Sequential replacements in a nanobody against a YtkA-like domain-containing protein

The target is the YtkA-like domain-containing protein from Planctomycetes bacterium Poly30, and the binder is a nanobody.

Target sequence: MLLASGAAWLTGACSDSTDRTQGIRAALRFEPAPHVGTVHCTVALTDASGDLAACTDVELEATMNHAGMVPVFASAHPEGDGVFTSTLEFTMGGDWILFVRGKTDDGRAFETVSDVPGVRHLPKTAAPDSVPAPGPGE

Starting binder sequence: EVQLVESGGGLVQAGGSLRLSCAASGSTSGSVVMRWYRQAPGKQRELVASIYNDGSTYYVDSVKGRFTISRDNAENTLYLQMNSLKPEDTAVYYCWDLVYRGGSTQYWGQGTQVTVSS

A model of the two together, with the target as the first chain:
Amino acid sequence: MLLASGAAWLTGACSDSTDRTQGIRAALRFEPAPHVGTVHCTVALTDASGDLAACTDVELEATMNHAGMVPVFASAHPEGDGVFTSTLEFTMGGDWILFVRGKTDDGRAFETVSDVPGVRHLPKTAAPDSVPAPGPGE
Amino acid sequence: EVQLVESGGGLVQAGGSLRLSCAASGSTSGSVVMRWYRQAPGKQRELVASIYNDGSTYYVDSVKGRFTISRDNAENTLYLQMNSLKPEDTAVYYCWDLVYRGGSTQYWGQGTQVTVSS
């Protein structure tokens, strides 16, 4: 009684070589919310199973569809267990694209792409914790 | 909606030069960044160079000083000038475009083979 099935995958099965994520997903959180100026960013990197993924050499690149746009780059600092922090300089208002690049713990390079829409100027008042929160769609 | 077609690959001796072209057609407005990637046999696809809307560029260390990315906006064509070619530059080279219209979309060309003999 011998079963030899399953060995026939070789030439007909292709990995998706256009997928540069290597199964990594990036969850981004900004504090304060994305605005023109300096923003702190927390990046949680997870693998295809949804577990936090240890990664190295994590870099951020942000740009937008605007003539004359100079891309913004930042290194991310590890906080442990697939969590990283960085500081980004959003140089103008509008819709941004953010790339997160790095290496998995087994040395595979990855890149993710996230949209960061609706970056805007902060209100010019000096006392933000006493200002009523504006509604969505500001 | 964007189609990318690479050309200019071929066989060249080490130390030689090639110029790759990538013709973009379709709905090409909204491009954010264009890139060249390459994939050597048995390796993952890797970034080579990027060009942004302001004309600024980025290169990986292994090609700095040898490769030049450029774009002709009037012709909707991306170029990669490759000088001082080495056998380790042997790969399929892919053109890539990221377009933003209410969200980002990535487009790939079919690839062009570059083979550098020693």

The structures and the changes in binding described here are all computed, none measured; residues are numbered sequentially along each chain.

The first trial makes the replacement G103→K in CDR3 of the binder. G103 has no side chain to offer and only comes near D115 of the target. According to the prediction, G103→K makes the binder better at holding the target, and the replacement is carried forward. K103 also stays merely close to D115, without a defined contact. A plausible reason is charge: lysine is positive and D115 is negative, so the two should attract even at a loose distance.

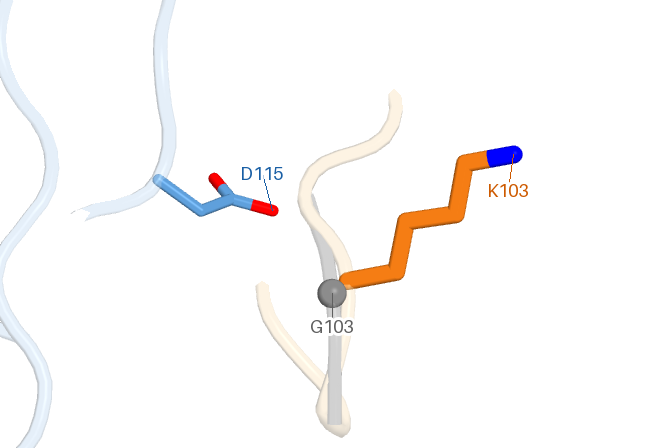
The replacement G103→K beside target residue D115, with the old side chain in gray, the new one in orange and the target in blue. These views use one predicted model apiece and draw its polar contacts as dashes; the text counts only contacts that most of the models share.

The next trial combines R35→L in CDR1 with N53→I in CDR2. R35 forms salt bridges with the target's E61 and E111, though it also lies near the like-charged R101. N53 sits loosely among M64, N65, H66, A67 and G68. With R35→L/N53→I, binding is predicted to come out far weaker than for the working design, which therefore stays as it was. The modelled complex no longer settles into an arrangement that can be trusted, so no new contacts can be read from it. Leucine cannot pair with two acidic residues, which probably contributes, but the trial does not separate the two replacements.

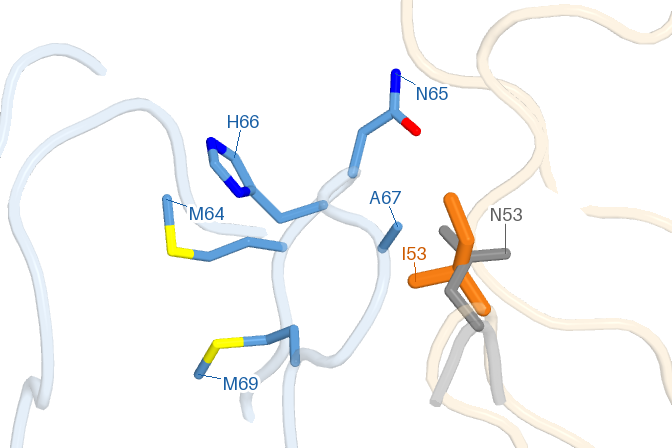
The replacement N53→I, laid onto the earlier design's pose, near target residues M64, N65, H66, A67 and M69.

The following trial pairs D54→G in CDR2 with Q106→E in CDR3. D54 lies against G68, M69 and V70 of the target, while Q106 is only near V113. Should the binder carry D54→G/Q106→E, its affinity for the target is predicted to rise, and both replacements enter the working design. G54 keeps only loose proximity to H66, A67, G68 and M69, whereas E106 gains a salt bridge with the target's R20. W108, in the framework, no longer packs on T18. The new pairing of opposite charges is a likely source of the gain, although the share owed to D54→G remains unknown.

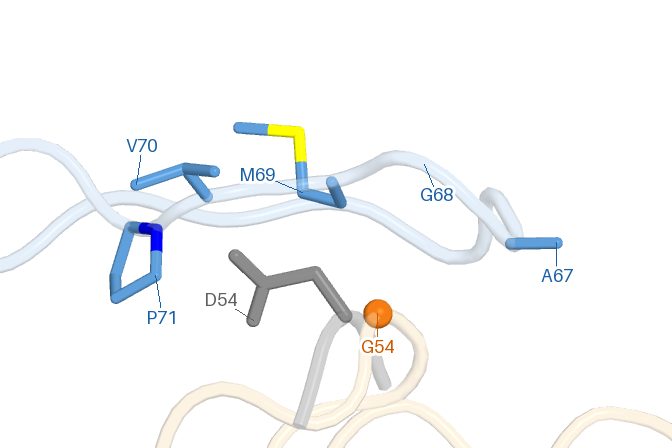
The replacement D54→G near target residues A67, G68, M69, V70 and P71.

V32→L, in CDR1, is tried alone. V32 packs against M64 and N65 of the target. The V32→L variant is set against the working design, and its predicted binding to the target is found to be far inferior; V32 is kept. L32 still packs on M64 and N65 and adds I97, while W96 in CDR3 gains packing on R20. The contacts therefore do not explain the loss. Leucine is larger than valine, and the space here may be too tight for it, but that is only a guess.

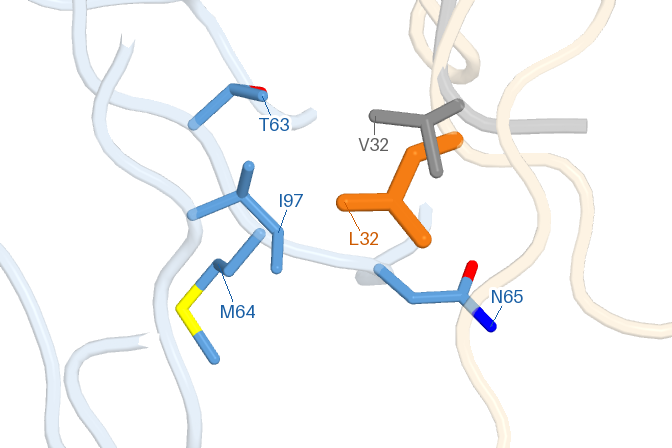
The replacement V32→L near target residues T63, M64, N65 and I97.

Another trial joins N53→T in CDR2 with L98→M in CDR3. N53 now hydrogen-bonds to N65 and packs on H66, and L98 packs on I97 and F99. Regarding the target, the N53→T/L98→M variant is predicted to be a better binder than the working design, and both replacements are carried forward. T53 keeps the hydrogen bond to N65 and packs on both N65 and H66. M98 holds I97 and F99 and also reaches V113, while V32 gains packing on T63. Hydrogen bonds from Y37 to E111 and from Y100 to D95 disappear. The wider nonpolar packing may outweigh those losses, but the two replacements cannot be credited separately.

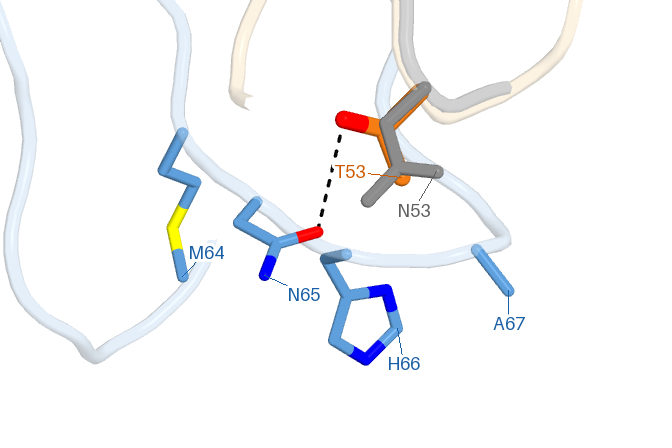
The replacement N53→T near target residues M64, N65, H66 and A67.

R35→Y in CDR1 is then combined with S56→L in CDR2. R35 keeps its salt bridges with E61 and E111 and lies close to the target's R20 and R101, and S56 sits loosely by M69, V70 and P71. According to the prediction, R35→Y/S56→L makes the binder far worse at holding the target, so neither replacement is kept. Again the model gives no dependable placement, and the new contacts are unknown. Tyrosine is polar and aromatic but carries no positive charge to balance the two acids, a probable part of the loss; the effect of L56 alone is not known.

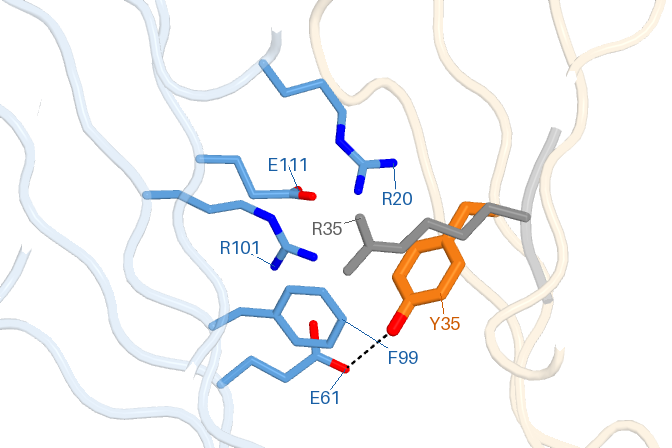
The replacement R35→Y near target residues R20, E61, F99, R101 and E111.

Two CDR2 positions change together in S56→T/Y58→I. S56 is only near M69, V70 and P71, and Y58 has no lasting contact with the target. With S56→T/Y58→I, binding is predicted to come out stronger than for the working design, and both replacements are carried forward. T56 now packs on P71, and I58 packs on F73. The likely reason is that both new side chains present nonpolar surface to nonpolar target residues, though the trial does not show which matters more.

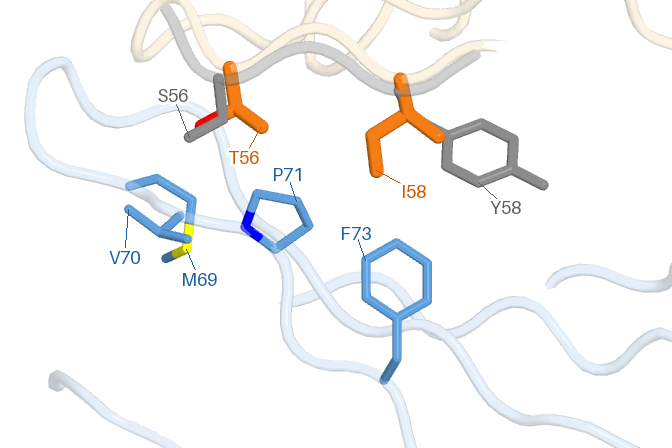
The replacements S56→T and Y58→I near target residues M69, V70, P71 and F73.

The CDR3 pair K103→G/S104→T returns position 103 to its original glycine and alters its neighbor. K103 lies near D115. S104 makes hydrogen bonds to D115 through both its backbone and its side chain. Should the binder carry K103→G/S104→T, its affinity for the target is predicted to fall, and the working design is unchanged. G103 remains near D115, but T104 packs on I97 in place of its hydrogen bonds. Elsewhere, R35 loses its salt bridge with E61, T53 its packing on N65, and M98 its packing on I97. Weaker polar and charged attraction to D115 could account for the drop, with the two replacements sharing it in unknown proportion.

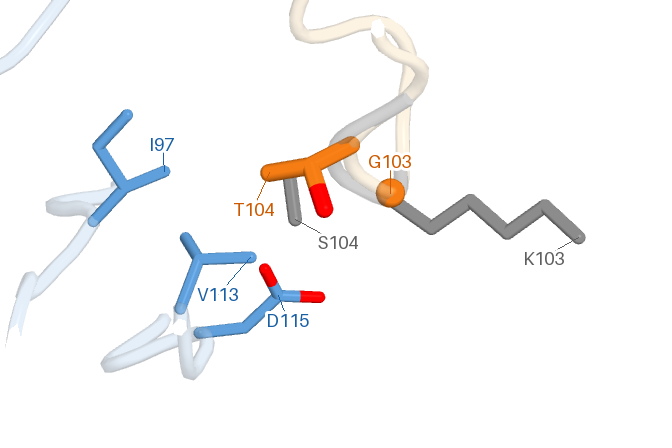
The replacements S104→T and K103→G near target residues I97, V113 and D115.

V33→L in CDR1 is tried with Y100→S in CDR3. V33 packs on F99 of the target, and Y100 packs on D95, I97 and D115. The V33→L/Y100→S variant is set against the working design, and its predicted binding to the target is found to be inferior; both original residues stay. L33 still packs on F99, but S100 is merely near I97, and T53 loses its packing on N65. Serine is much smaller than tyrosine and has no aromatic ring, so lost contact at position 100 is the likelier cause, though L33 is not cleared.

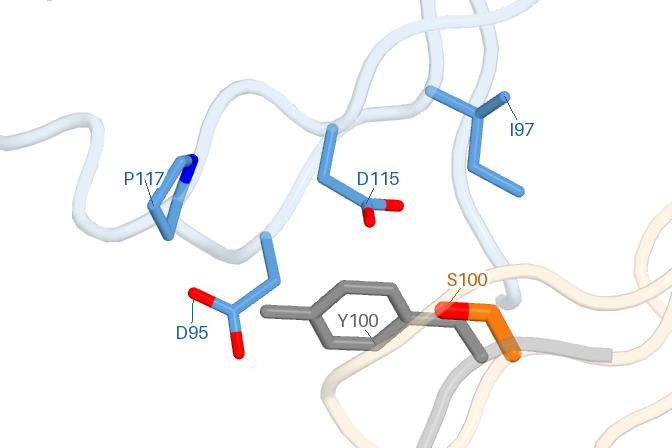
The replacement Y100→S near target residues D95, I97, D115 and P117.

Next come R35→A in CDR1 and Y52→L in CDR2. R35 bridges E61 and E111 as before, while Y52 hydrogen-bonds to E61 and packs on E61, T63 and P71. Regarding the target, the R35→A/Y52→L variant is predicted to be a far worse binder than the working design, which is retained. The predicted complex is too uncertain to show what A35 and L52 touch. Both replacements remove groups able to make polar contact with E61, which fits the loss without dividing it between them.

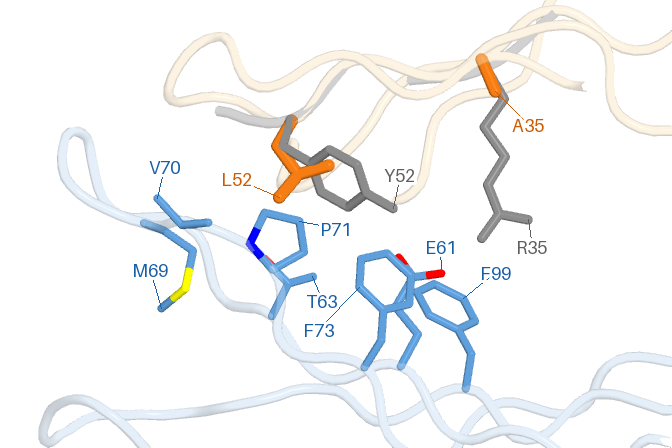
The replacements Y52→L and R35→A, laid onto the earlier design's pose, near target residues E61, T63, M69, V70, P71, F73 and F99.

In CDR3, Y100→S is now joined by G102→R. Y100 packs on D95, I97 and D115, and G102 is close to D115 without firm contact. According to the prediction, Y100→S/G102→R makes the binder worse at holding the target, and neither replacement is adopted. S100 is only near I97 and D115, R102 likewise stays only near D115, and M98 loses its packing on I97. The added positive charge forms no defined pairing with D115 and seemingly does not make up for the missing tyrosine.

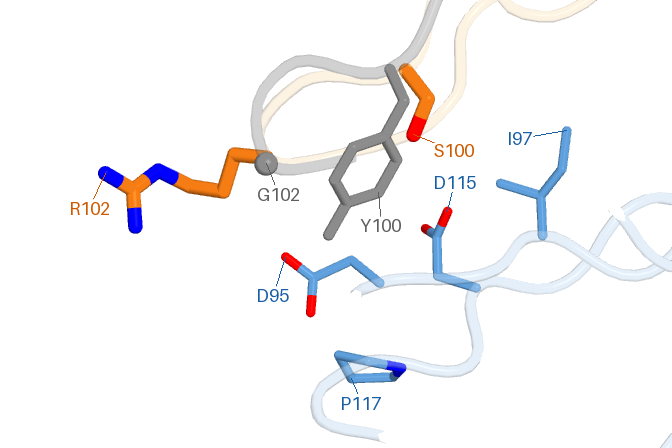
The replacements Y100→S and G102→R near target residues D95, I97, D115 and P117.

S104→R is tried by itself. S104, in CDR3, holds D115 by hydrogen bonds from its backbone and its side chain. With S104→R, binding is predicted to come out far weaker than for the working design, so S104 remains. R104 does form a salt bridge with D115 and packs on I97 and V113. However, Q44 in the framework loses its packing on A109, and T53 loses both its hydrogen bond to and its packing on N65. Arginine is far bulkier than serine, and accommodating it may disturb these other contacts.

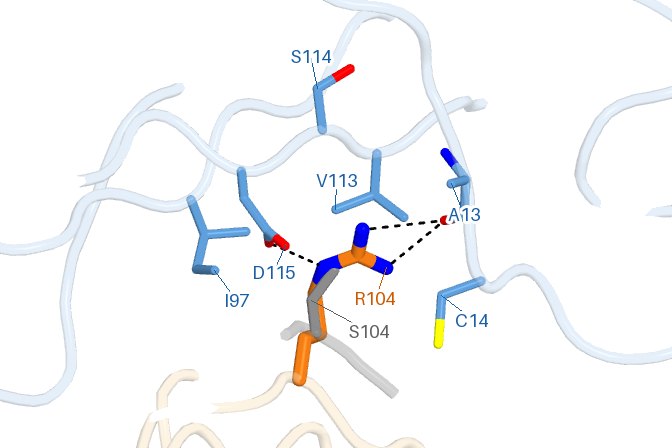
The replacement S104→R near target residues I97, V113 and D115.

V32→L in CDR1 is then paired with Y100→S in CDR3. V32 packs on T63, M64, N65 and I97, and Y100 on D95, I97 and D115. Should the binder carry V32→L/Y100→S, its affinity for the target is predicted to fall by a large margin, and the working design stands. L32 keeps all four of its neighbors, but S100 has no lasting contact with the target. T53 loses packing on N65, and M98 on I97. The missing aromatic surface at position 100 probably contributes; the contacts of L32 again reveal no fault.

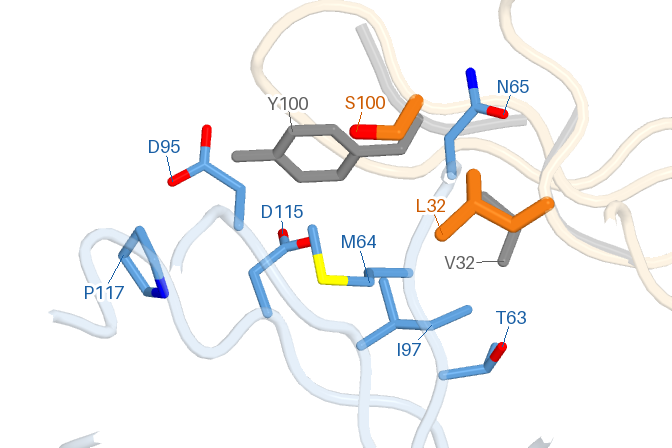
The replacements V32→L and Y100→S near target residues T63, M64, N65, D95, I97, D115 and P117.

The CDR2 pair T53→N/G54→D restores the starting residues at both positions. T53 hydrogen-bonds to N65 and packs on N65 and H66, while G54 is only near H66, A67 and M69. The T53→N/G54→D variant is set against the working design, and its predicted binding to the target is found to be inferior; T53 and G54 stay. N53 sits loosely among M64, N65, H66, A67 and G68, and D54 packs on G68, M69 and V70. Y100 gains a hydrogen bond to D95, and S104 gains packing on I97. Losing the firm contacts of T53 may outweigh these gains.

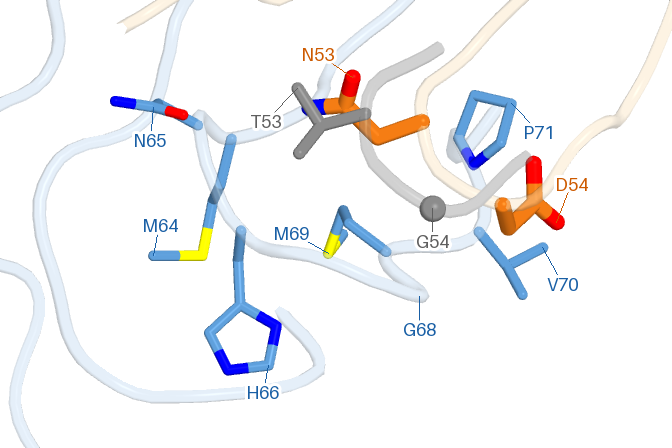
The replacements T53→N and G54→D near target residues M64, N65, H66, G68, M69, V70 and P71.

M98→I changes a CDR3 residue that packs on I97, F99 and V113. Regarding the target, the M98→I variant is predicted to be about as good a binder as the working design, which keeps M98. I98 packs on the same three residues, and S104 gains packing on I97. The likely reason for the similar result is that one nonpolar side chain of moderate size stands in for another.

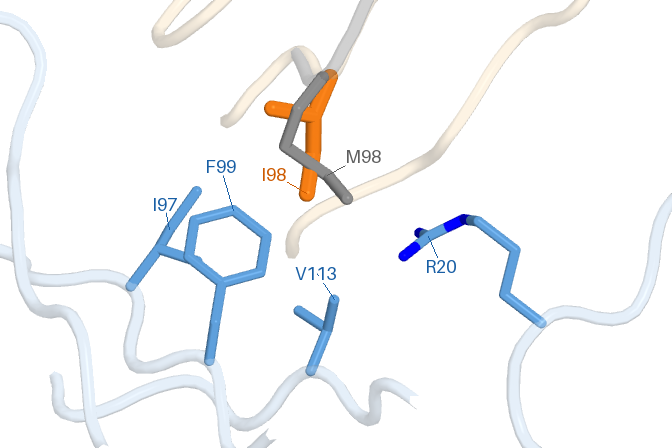
The replacement M98→I near target residues R20, I97, F99 and V113.

G30→L, in CDR1, replaces a glycine that comes near N65 without firm contact. According to the prediction, G30→L makes the binder no better or worse, to any clear degree, at holding the target, and G30 is kept. L30 is also only near N65, although the backbone of the neighboring S29 gains a hydrogen bond to that residue. A nonpolar side chain probably gains little beside a polar asparagine.

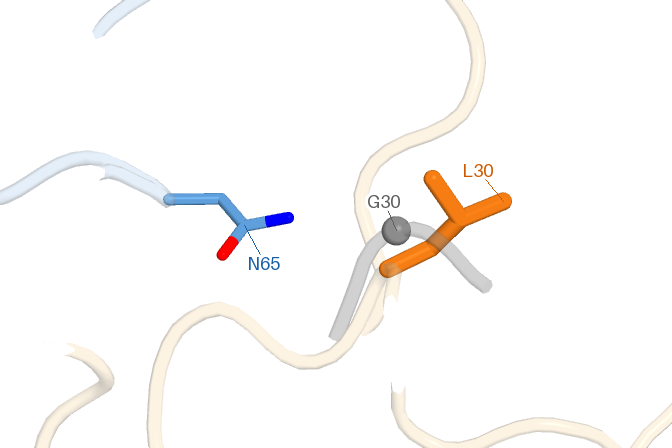
The replacement G30→L near target residue N65.

The best design overall is thus the working design left by S56→T/Y58→I. It differs from the starting binder by N53→T, D54→G, S56→T, Y58→I, L98→M, G103→K and Q106→E, and its predicted binding is far stronger.

Final binder sequence: EVQLVESGGGLVQAGGSLRLSCAASGSTSGSVVMRWYRQAPGKQRELVASIYTGGTTIYVDSVKGRFTISRDNAENTLYLQMNSLKPEDTAVYYCWDMVYRGKSTEYWGQGTQVTVSS

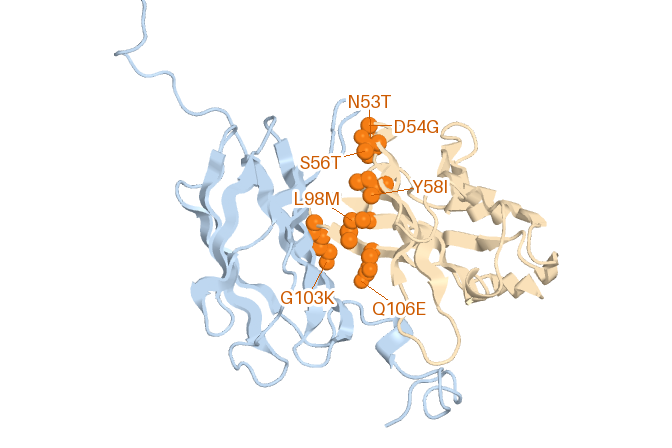
The whole final complex, with the target in pale blue, the binder in pale orange and the side chains that differ from the start as orange spheres.

For this target, the predictions favor a binder that answers charge with charge and fills the nonpolar patches with side chains of fitting size. Position 35 calls for arginine, facing E61 and E111: leucine, tyrosine and alanine all accompany large losses, though always beside a second replacement. Near D115, lysine at 103 helps on its own, while position 104 favors a small serine that can hydrogen-bond. Arginine there is strongly disfavored despite its salt bridge, and threonine is tested only together with the loss of K103. Glutamate at 106 can pair with R20, but its benefit is not separated from that of G54.

Among the less polar contacts, position 32 favors valine over the larger leucine, for reasons the contacts leave open. Position 100 favors tyrosine against D95, I97 and D115; serine accompanies a loss every time, though never alone. Position 98 accepts methionine or isoleucine against I97, F99 and V113. In CDR2, threonine at 53 suits N65 and H66, threonine at 56 suits P71, and isoleucine at 58 suits F73, each judged only in combination. Tyrosine at 52 is best kept for its contacts with E61, T63 and P71, with the same reservation. What to avoid, then, is removing the positive charge at 35, shrinking the side chain at 100, or forcing bulk into positions 32 and 104, even where the new side chain appears to gain contacts.